# Minibinder design against a zinc finger CGNR domain-containing protein

The target was a zinc finger CGNR domain-containing protein from an unclassified Bacillus.

Target sequence: MTHKPAPGSLEVLREYLNTWSIPNDTRKPAEAIRTQQDLTDFFHQQPLLKDLQGNVEEFKAFREDVRKSIETQEMDVLSPWMDSHPVYTVFVKEERAAKIMFKPEDEDKFVGIFLAIIAEVVSKGQWNRLKSCPDCRYVFYDHSKNGSKKWCSMYAEGSNGRACGTIDKVKRYRSRNQIST

Starting binder: HILRTDEEYDEFEEFFQRKTLEAGIELEKRHEDEGGPDQAEKERFLDREFERAYPKFERLLRRRRRQ

Predicted complex (target, then binder):
């Protein structure tokens, strides 16, 4: 079952972040980008990133820091990346209204492209809707009215499958029923 | 309360996971056009599935202890 996609270009970022995961069926970290060819294949599948160059080490390092930013709800971890990959604003005309667009200074670098996407989403107040599931670390966009979802909708098929949220449920029960031994 | 050891809690966690899988898939399908169940619906689902699974595991554990 597929999740409803995140709005616009944010979906490209969400797919980027999910190139690392902890699948519910194995409960072991899985890395989809192991070689330069894997990276090239990922970029080719994304119209926004198609023909870009990048290196695997930088790809993983930025992914890790963006994930940390999502999980802690702190933006400071991204400041060094923004220093190295500046983003700027331009005014654009959209029919009858002026609009602000964020653009990377270097359009040939994937980090700058993603930082421009992040800047736009932050400016719209929607960054807090991109979440990492506490049970499986799947990055999902919270489409709910109040933005209050805690767990993703993902599950794994097979003998080791689970519905996300069950770990927390048992943990809460254990804590409630362990009153001083 | 029937669960006493860390191992029993861990075993129940796995049992609960397995017992909720099919129902969890059905819940997601029912709410597919909304991007999945909202938080309140997920909480109610987990509560309901816990109430169903716990007595079953309790019976298994009591039977095991009599051996």
């Amino acid at each position: 079952m597929t999740h409803k996609p995140a709005p616009g270009s944010l979906e490209v970022l969400r797919e980027y972040l999910n190139t690392w995961s902890i699948p519910n069926d194995t409960r072991k970290p899985a890395e989809a980008i192991r070689t330069q060819q894997d990276l090239t294949d990922f970029f080719h599948q994304q119209p926004l990133l198609k023909d870009l160059q990048g290196n695997v080490e930088e790809f993983k390092a930025f992914r890790e820091d963006v994930r940390k930013s999502i999980e802690t709800q702190e933006m400071d971890v991204l400041s060094p990346w923004m220093d190295s990959h500046p983003v700027y604003t331009v005014f654009v005309k959209e029919e009858r209204a002026a609009k602000i667009m964020f653009k990377p200074e270097d359009e040939d670098k994937f980090v700058g492209i993603f930082l421009a996407i992040i800047a736009e989403v932050v400016s719209k107040g929607q960054w807090n809707r991109l979440k990492s599931c506490p049970d499986c670390r799947y990055v999902f966009y919270d489409h709910s009215k109040n933005g209050s979802k805690k767990w993703c909708s993902m599950y794994a098929e097979g003998s080791n499958g689970r519905a996300c949220g069950t770990i927390d449920k048992v943990k809460r029960y254990r804590s409630r029923n362990q009153i001083s031994t | 309360h029937i669960l006493r050891t860390d191992e029993e809690y861990d075993e129940f966690e796995e049992f609960f996971q397995r017992k909720t899988l099919e129902a969890g898939i059905e819940l997601e399908k029912r709410h597919e056009d909304e991007g999945g169940p909202d938080q309140a619906e997920k909480e109610r689902f987990l509560d309901r599935e816990f109430e169903r699974a716990y007595p079953k595991f309790e019976r298994l554990l009591r039977r095991r202890r009599r051996q």

All structures and effects on binding were computed, not measured.

## Helix 1 and the target loop around Tyr155

The first step combined I25R and Q39K. Binder Ile25 had rested against target Tyr155, while Gln39, in helix 2, had hydrogen-bonded to the backbone of target Lys150. In the prediction, the variant seemed to bind far more strongly than the starting design, and it became the running best. Arg25 kept the Tyr155 contact and hydrogen-bonded to the target's Ala156 backbone, while Lys39 lay against Lys150 and formed a main-chain hydrogen bond with target Ser148. Either mutation may have helped by securing a target loop.

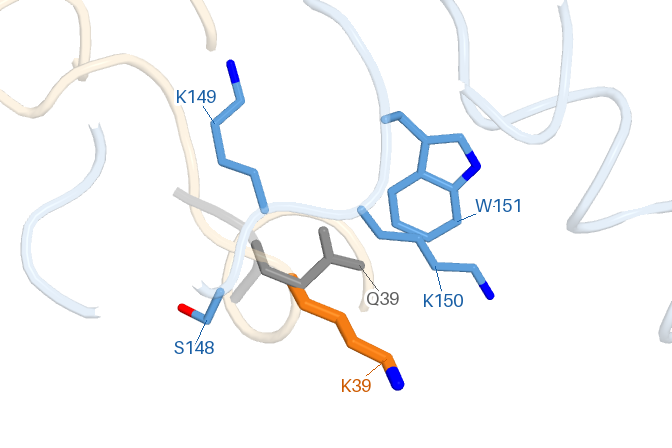
Q39K beside target Ser148 and Lys150, with the old side chain gray, the new one orange and target residues blue. In every panel, a dashed line is a polar contact in that particular model; the description keeps to bonds found in a majority of the models.

Next came E14D and E28F. Binder Glu14 had formed a salt bridge with target Arg27, and Glu28 had hydrogen-bonded to target Ser153 and touched Tyr155. The variant was modelled as a severely compromised binder and was dropped. The shorter Asp14 hardly reached Arg27, and Phe28 met Ser153 without a hydrogen bond, so lost polar contacts were a plausible cause.

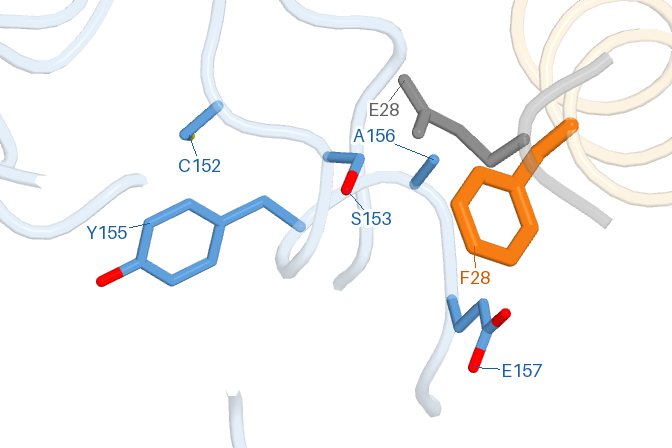
E28F beside target Ser153 and Tyr155.

F16P and E28M again replaced Glu28, together with binder Phe16, which had nestled against target Thr166, Lys169 and Val170. Where these mutations were made, predicted affinity fell steeply. The variant could not be placed reliably on the target. Proline probably disturbed helix 1 besides removing the ring, and methionine lacked the carboxylate that had engaged Ser153.

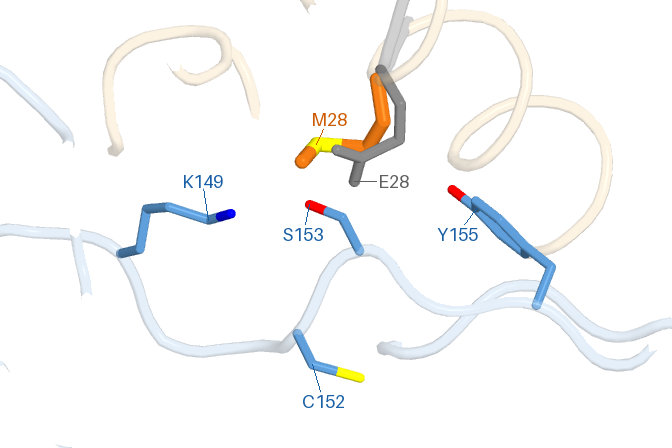
E28M laid onto the earlier pose, near target Ser153 and Tyr155.

## The face against the target helix

Y9D and E34Y followed. Binder Tyr9 had leaned on target Tyr173 and Arg174, whereas Glu34, in the binder's connecting loop, had only grazed target His143 to Lys145. The binder bearing both was predicted to engage far less tightly than the running best. No dependable binding mode emerged, and the lost tyrosine ring was the likelier cause, given how little Glu34 had touched.

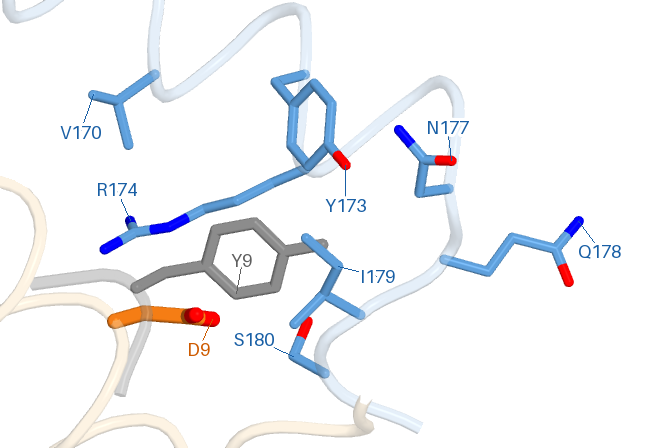
Y9D near target Tyr173 and Arg174.

Y9L was then paired with E43A. Binder Glu43 had contacted target Trp151 and formed a salt bridge with Arg172. This variant appeared, by computation, to bind much less strongly than the running best. Its placement was also uncertain. Leucine may have been a poor substitute for a flat ring, although the missing salt bridge could equally have been responsible.

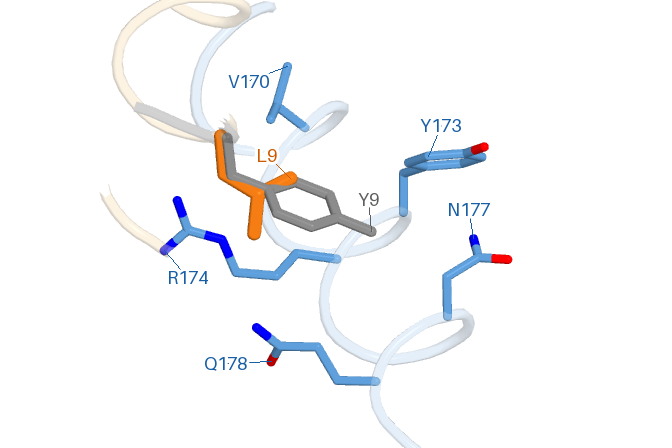
Y9L laid onto the earlier pose, near target Tyr173 and Arg174.

F16E and R25I replaced the binder ring beside target Val170 and restored the original isoleucine beside target Tyr155. The variant behaved in the model as a much poorer binder. No trustworthy complex was obtained, possibly because a charge was costly where phenylalanine had covered nonpolar surface.

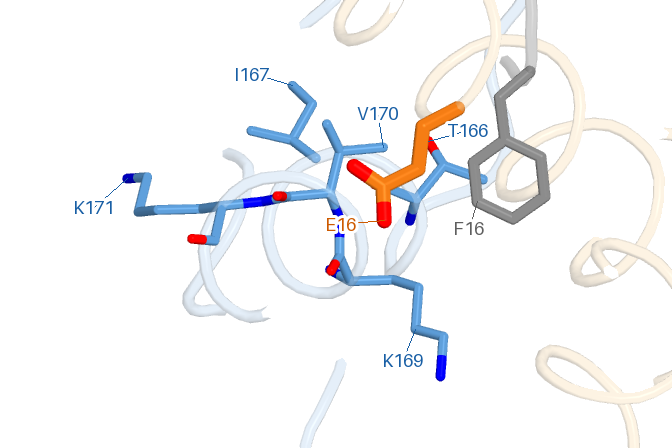
F16E laid onto the earlier pose, near target Thr166, Lys169 and Val170.

## The connecting loop and the start of helix 2

E14A and G36I altered the binder's partner for target Arg27 and a loop glycine that had skimmed target Lys149. With these mutations, computed affinity dropped sharply. Ala14 made no lasting contact, while Ile36 reached target Met154. Binder Arg25, Gly35 and Glu43 lost polar interactions, suggesting that a branched residue had reshaped the loop and shifted the binder.

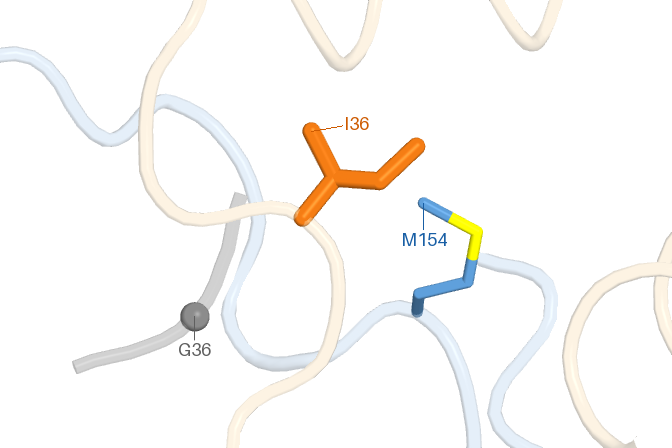
G36I near target Met154, with the old binder laid onto the new pose.

R25H and E34W changed the binder arginine spanning target Tyr155 and Ala156, and the lightly engaged Glu34. The resulting binder was expected to hold the target far less tightly than the running best. Trp34 met target Met154 and Tyr155, but His25 scarcely reached Tyr155 and lost the backbone hydrogen bond. Histidine may have been too short.

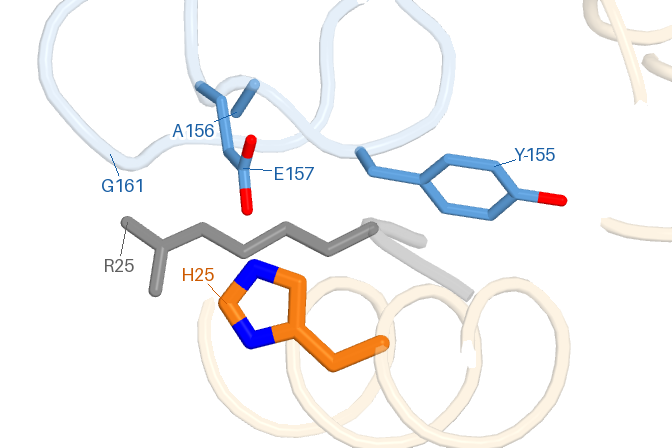
R25H beside target Tyr155 and Ala156.

D10N and K39F came next. Binder Asp10 had formed a salt bridge with target Arg174, and Lys39 had contacted target Ser148 and Lys150. The variant seemed, in the prediction, to bind far more weakly than the running best. Neutral Asn10 had no stable partner. Phe39 reached target Trp151 but lacked the main-chain bond to Ser148, and binder Glu43 lost contact with Trp151. The added aromatic surface apparently did not repay these losses.

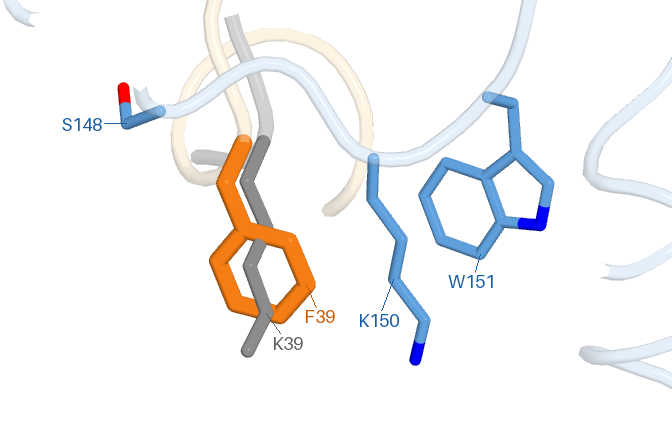
K39F beside target Ser148, Lys150 and Trp151.

The following step made D38E and K42Q. Binder Asp38 had touched target Ser148, while Lys42 had lain against target Trp151 and hydrogen-bonded to the Cys164 backbone. The variant was modelled as an improved binder and became the running best. Glu38 hydrogen-bonded to target Ser144, Asn146, Gly147 and Ser148, its extra methylene perhaps bringing the carboxylate within reach. Gln42 bonded to the target backbone at Lys150 and Trp151, and joined binder Leu27 and Glu28 against target Met154. These gains seemingly outweighed losses that included Glu14's bridge to Arg27 and Arg25's backbone bond.

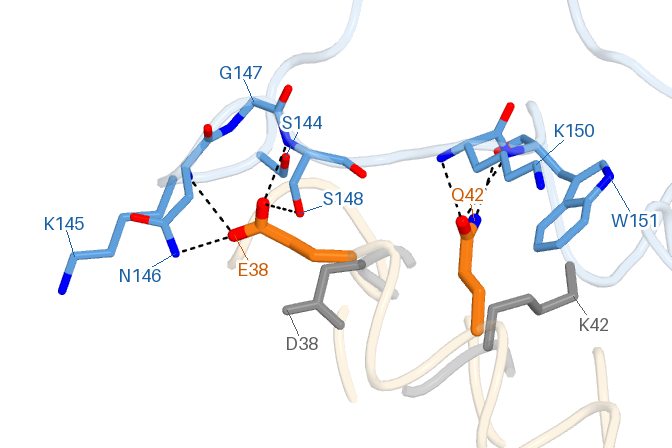
D38E and K42Q beside target Ser144 to Ser148, Lys150 and Trp151.

F12M and E38S replaced binder Phe12, which had rested on target Val170, and the newly hydrogen-bonded Glu38. Where both were made, predicted affinity declined. Met12 held no steady contact, and Ser38 only brushed target Ser148. Serine was probably too short for the network, though the lost ring may also have mattered.

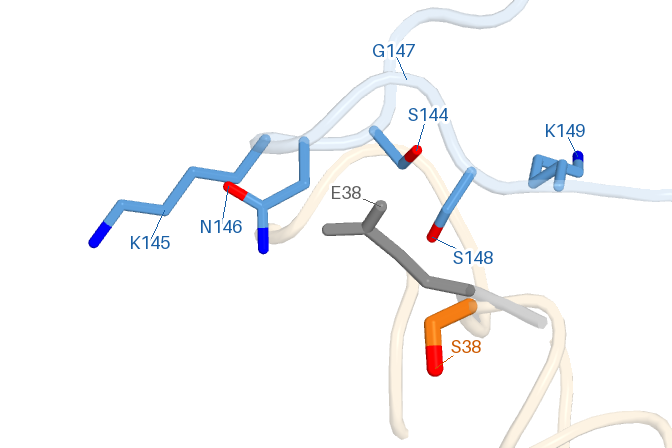
E38S beside target Ser144 to Lys149.

## The N-terminal end of helix 1

D6K and Y9E both changed neighbours of target Arg174. Binder Asp6 had hydrogen-bonded to it through the main chain, and Tyr9 had touched both it and target Tyr173. The binder bearing them was predicted to engage less tightly than the running best. Lys6 found no partner, and Glu9 gained a salt bridge with Arg174 but left Tyr173. This again suggested a preference for a ring at position 9, although that position was never mutated alone.

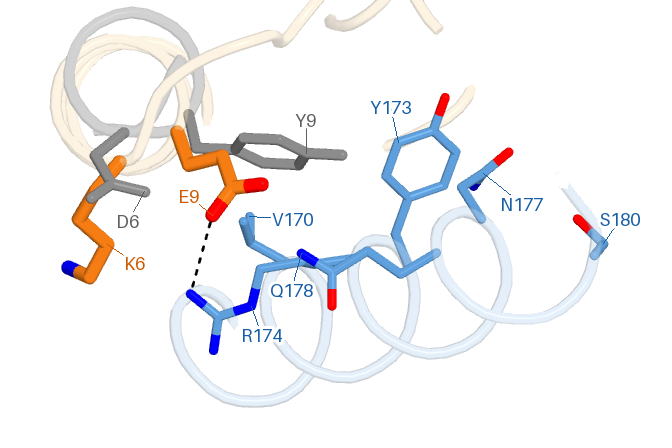
Y9E and D6K near target Tyr173 and Arg174.

D10Q and G35Q replaced the binder aspartate paired with target Arg174 and a loop glycine whose backbone bonded to target Lys149. By computation, the variant seemed to bind about as strongly as the running best, which was retained. Gln10 merely grazed target Arg27, while Gln35 kept the backbone bond and reached target His143. Gains and losses may have cancelled.

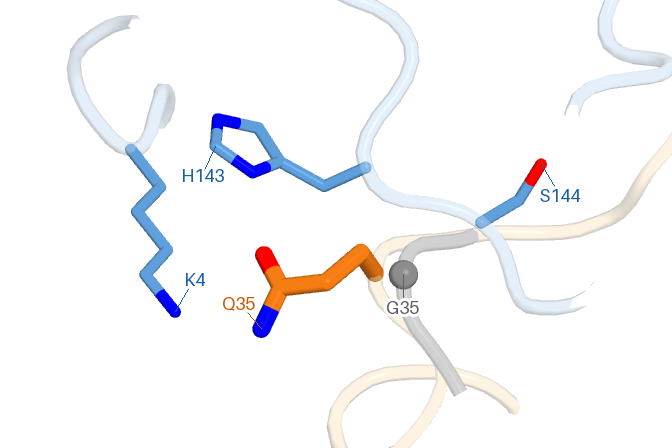
G35Q near target His143 and Ser144.

R4I and E13V followed. Binder Arg4 had made no persistent contact, while Glu13 had formed a salt bridge with target Arg27 and touched Ile167 and Val170. The variant behaved in the model as a better binder and became the running best. Ile4 remained unengaged, and Val13 kept only Val170. A nonpolar residue may have suited that surface, but the contacts did not explain the gain.

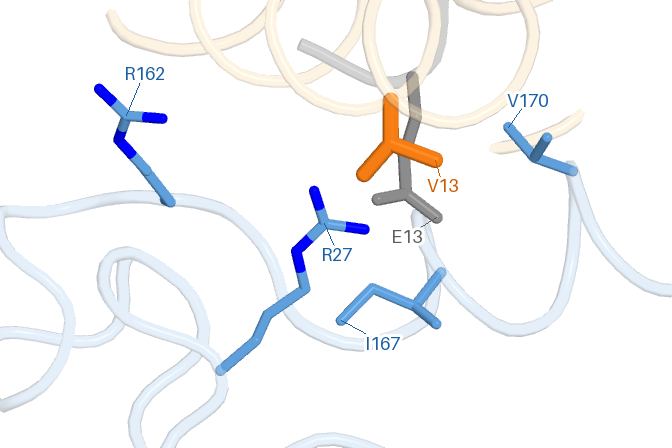
E13V near target Arg27, Ile167 and Val170.

F12T and E14P removed a binder ring from target Val170 and the glutamate that by then paired with target Arg162. With these mutations, predicted affinity plunged. No reliable placement was found. Proline likely distorted helix 1, and threonine offered less nonpolar surface than phenylalanine.

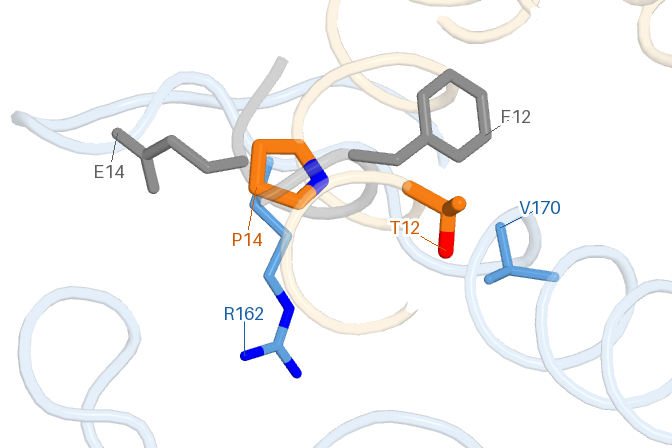
F12T and E14P near target Arg162 and Val170.

## The whole interface

The best design carried R4I, E13V, I25R, D38E, Q39K and K42Q, and was predicted to bind far better than the start.

Final binder: HILITDEEYDEFVEFFQRKTLEAGRELEKRHEDEGGPEKAEQERFLDREFERAYPKFERLLRRRRRQ

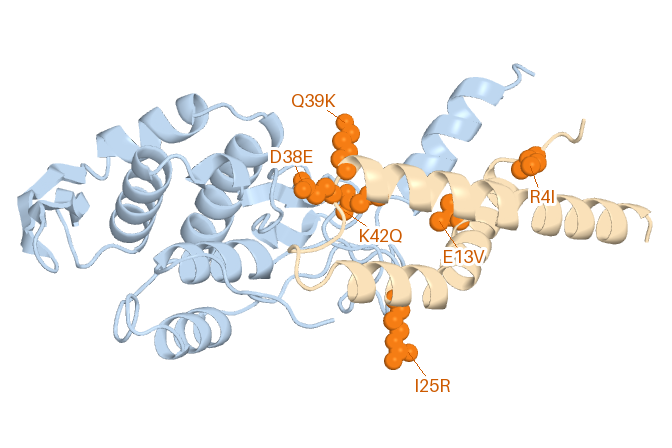
The final complex, with the target pale blue, the binder pale orange and side chains that differ from the start as orange spheres.

Because mutations came in pairs, preferences at single positions remained inferences. Against the target helix from Thr166 to Arg174, the predictions favored aromatic rings at binder positions 9, 12 and 16, with valine accepted at 13. Binder Leu46, Asp47, Phe50 and Tyr54 also contacted that helix but were never varied. Along the target loop from Ser144 to Tyr155, they favored long polar binder side chains: Arg25, Glu28, Glu38, Lys39, Gln42 and Glu43. They disfavored proline in helix 1, acids in place of its rings, isoleucine at Gly36, and trading the hydrogen-bonding residues at 28 and 39 for hydrophobic bulk.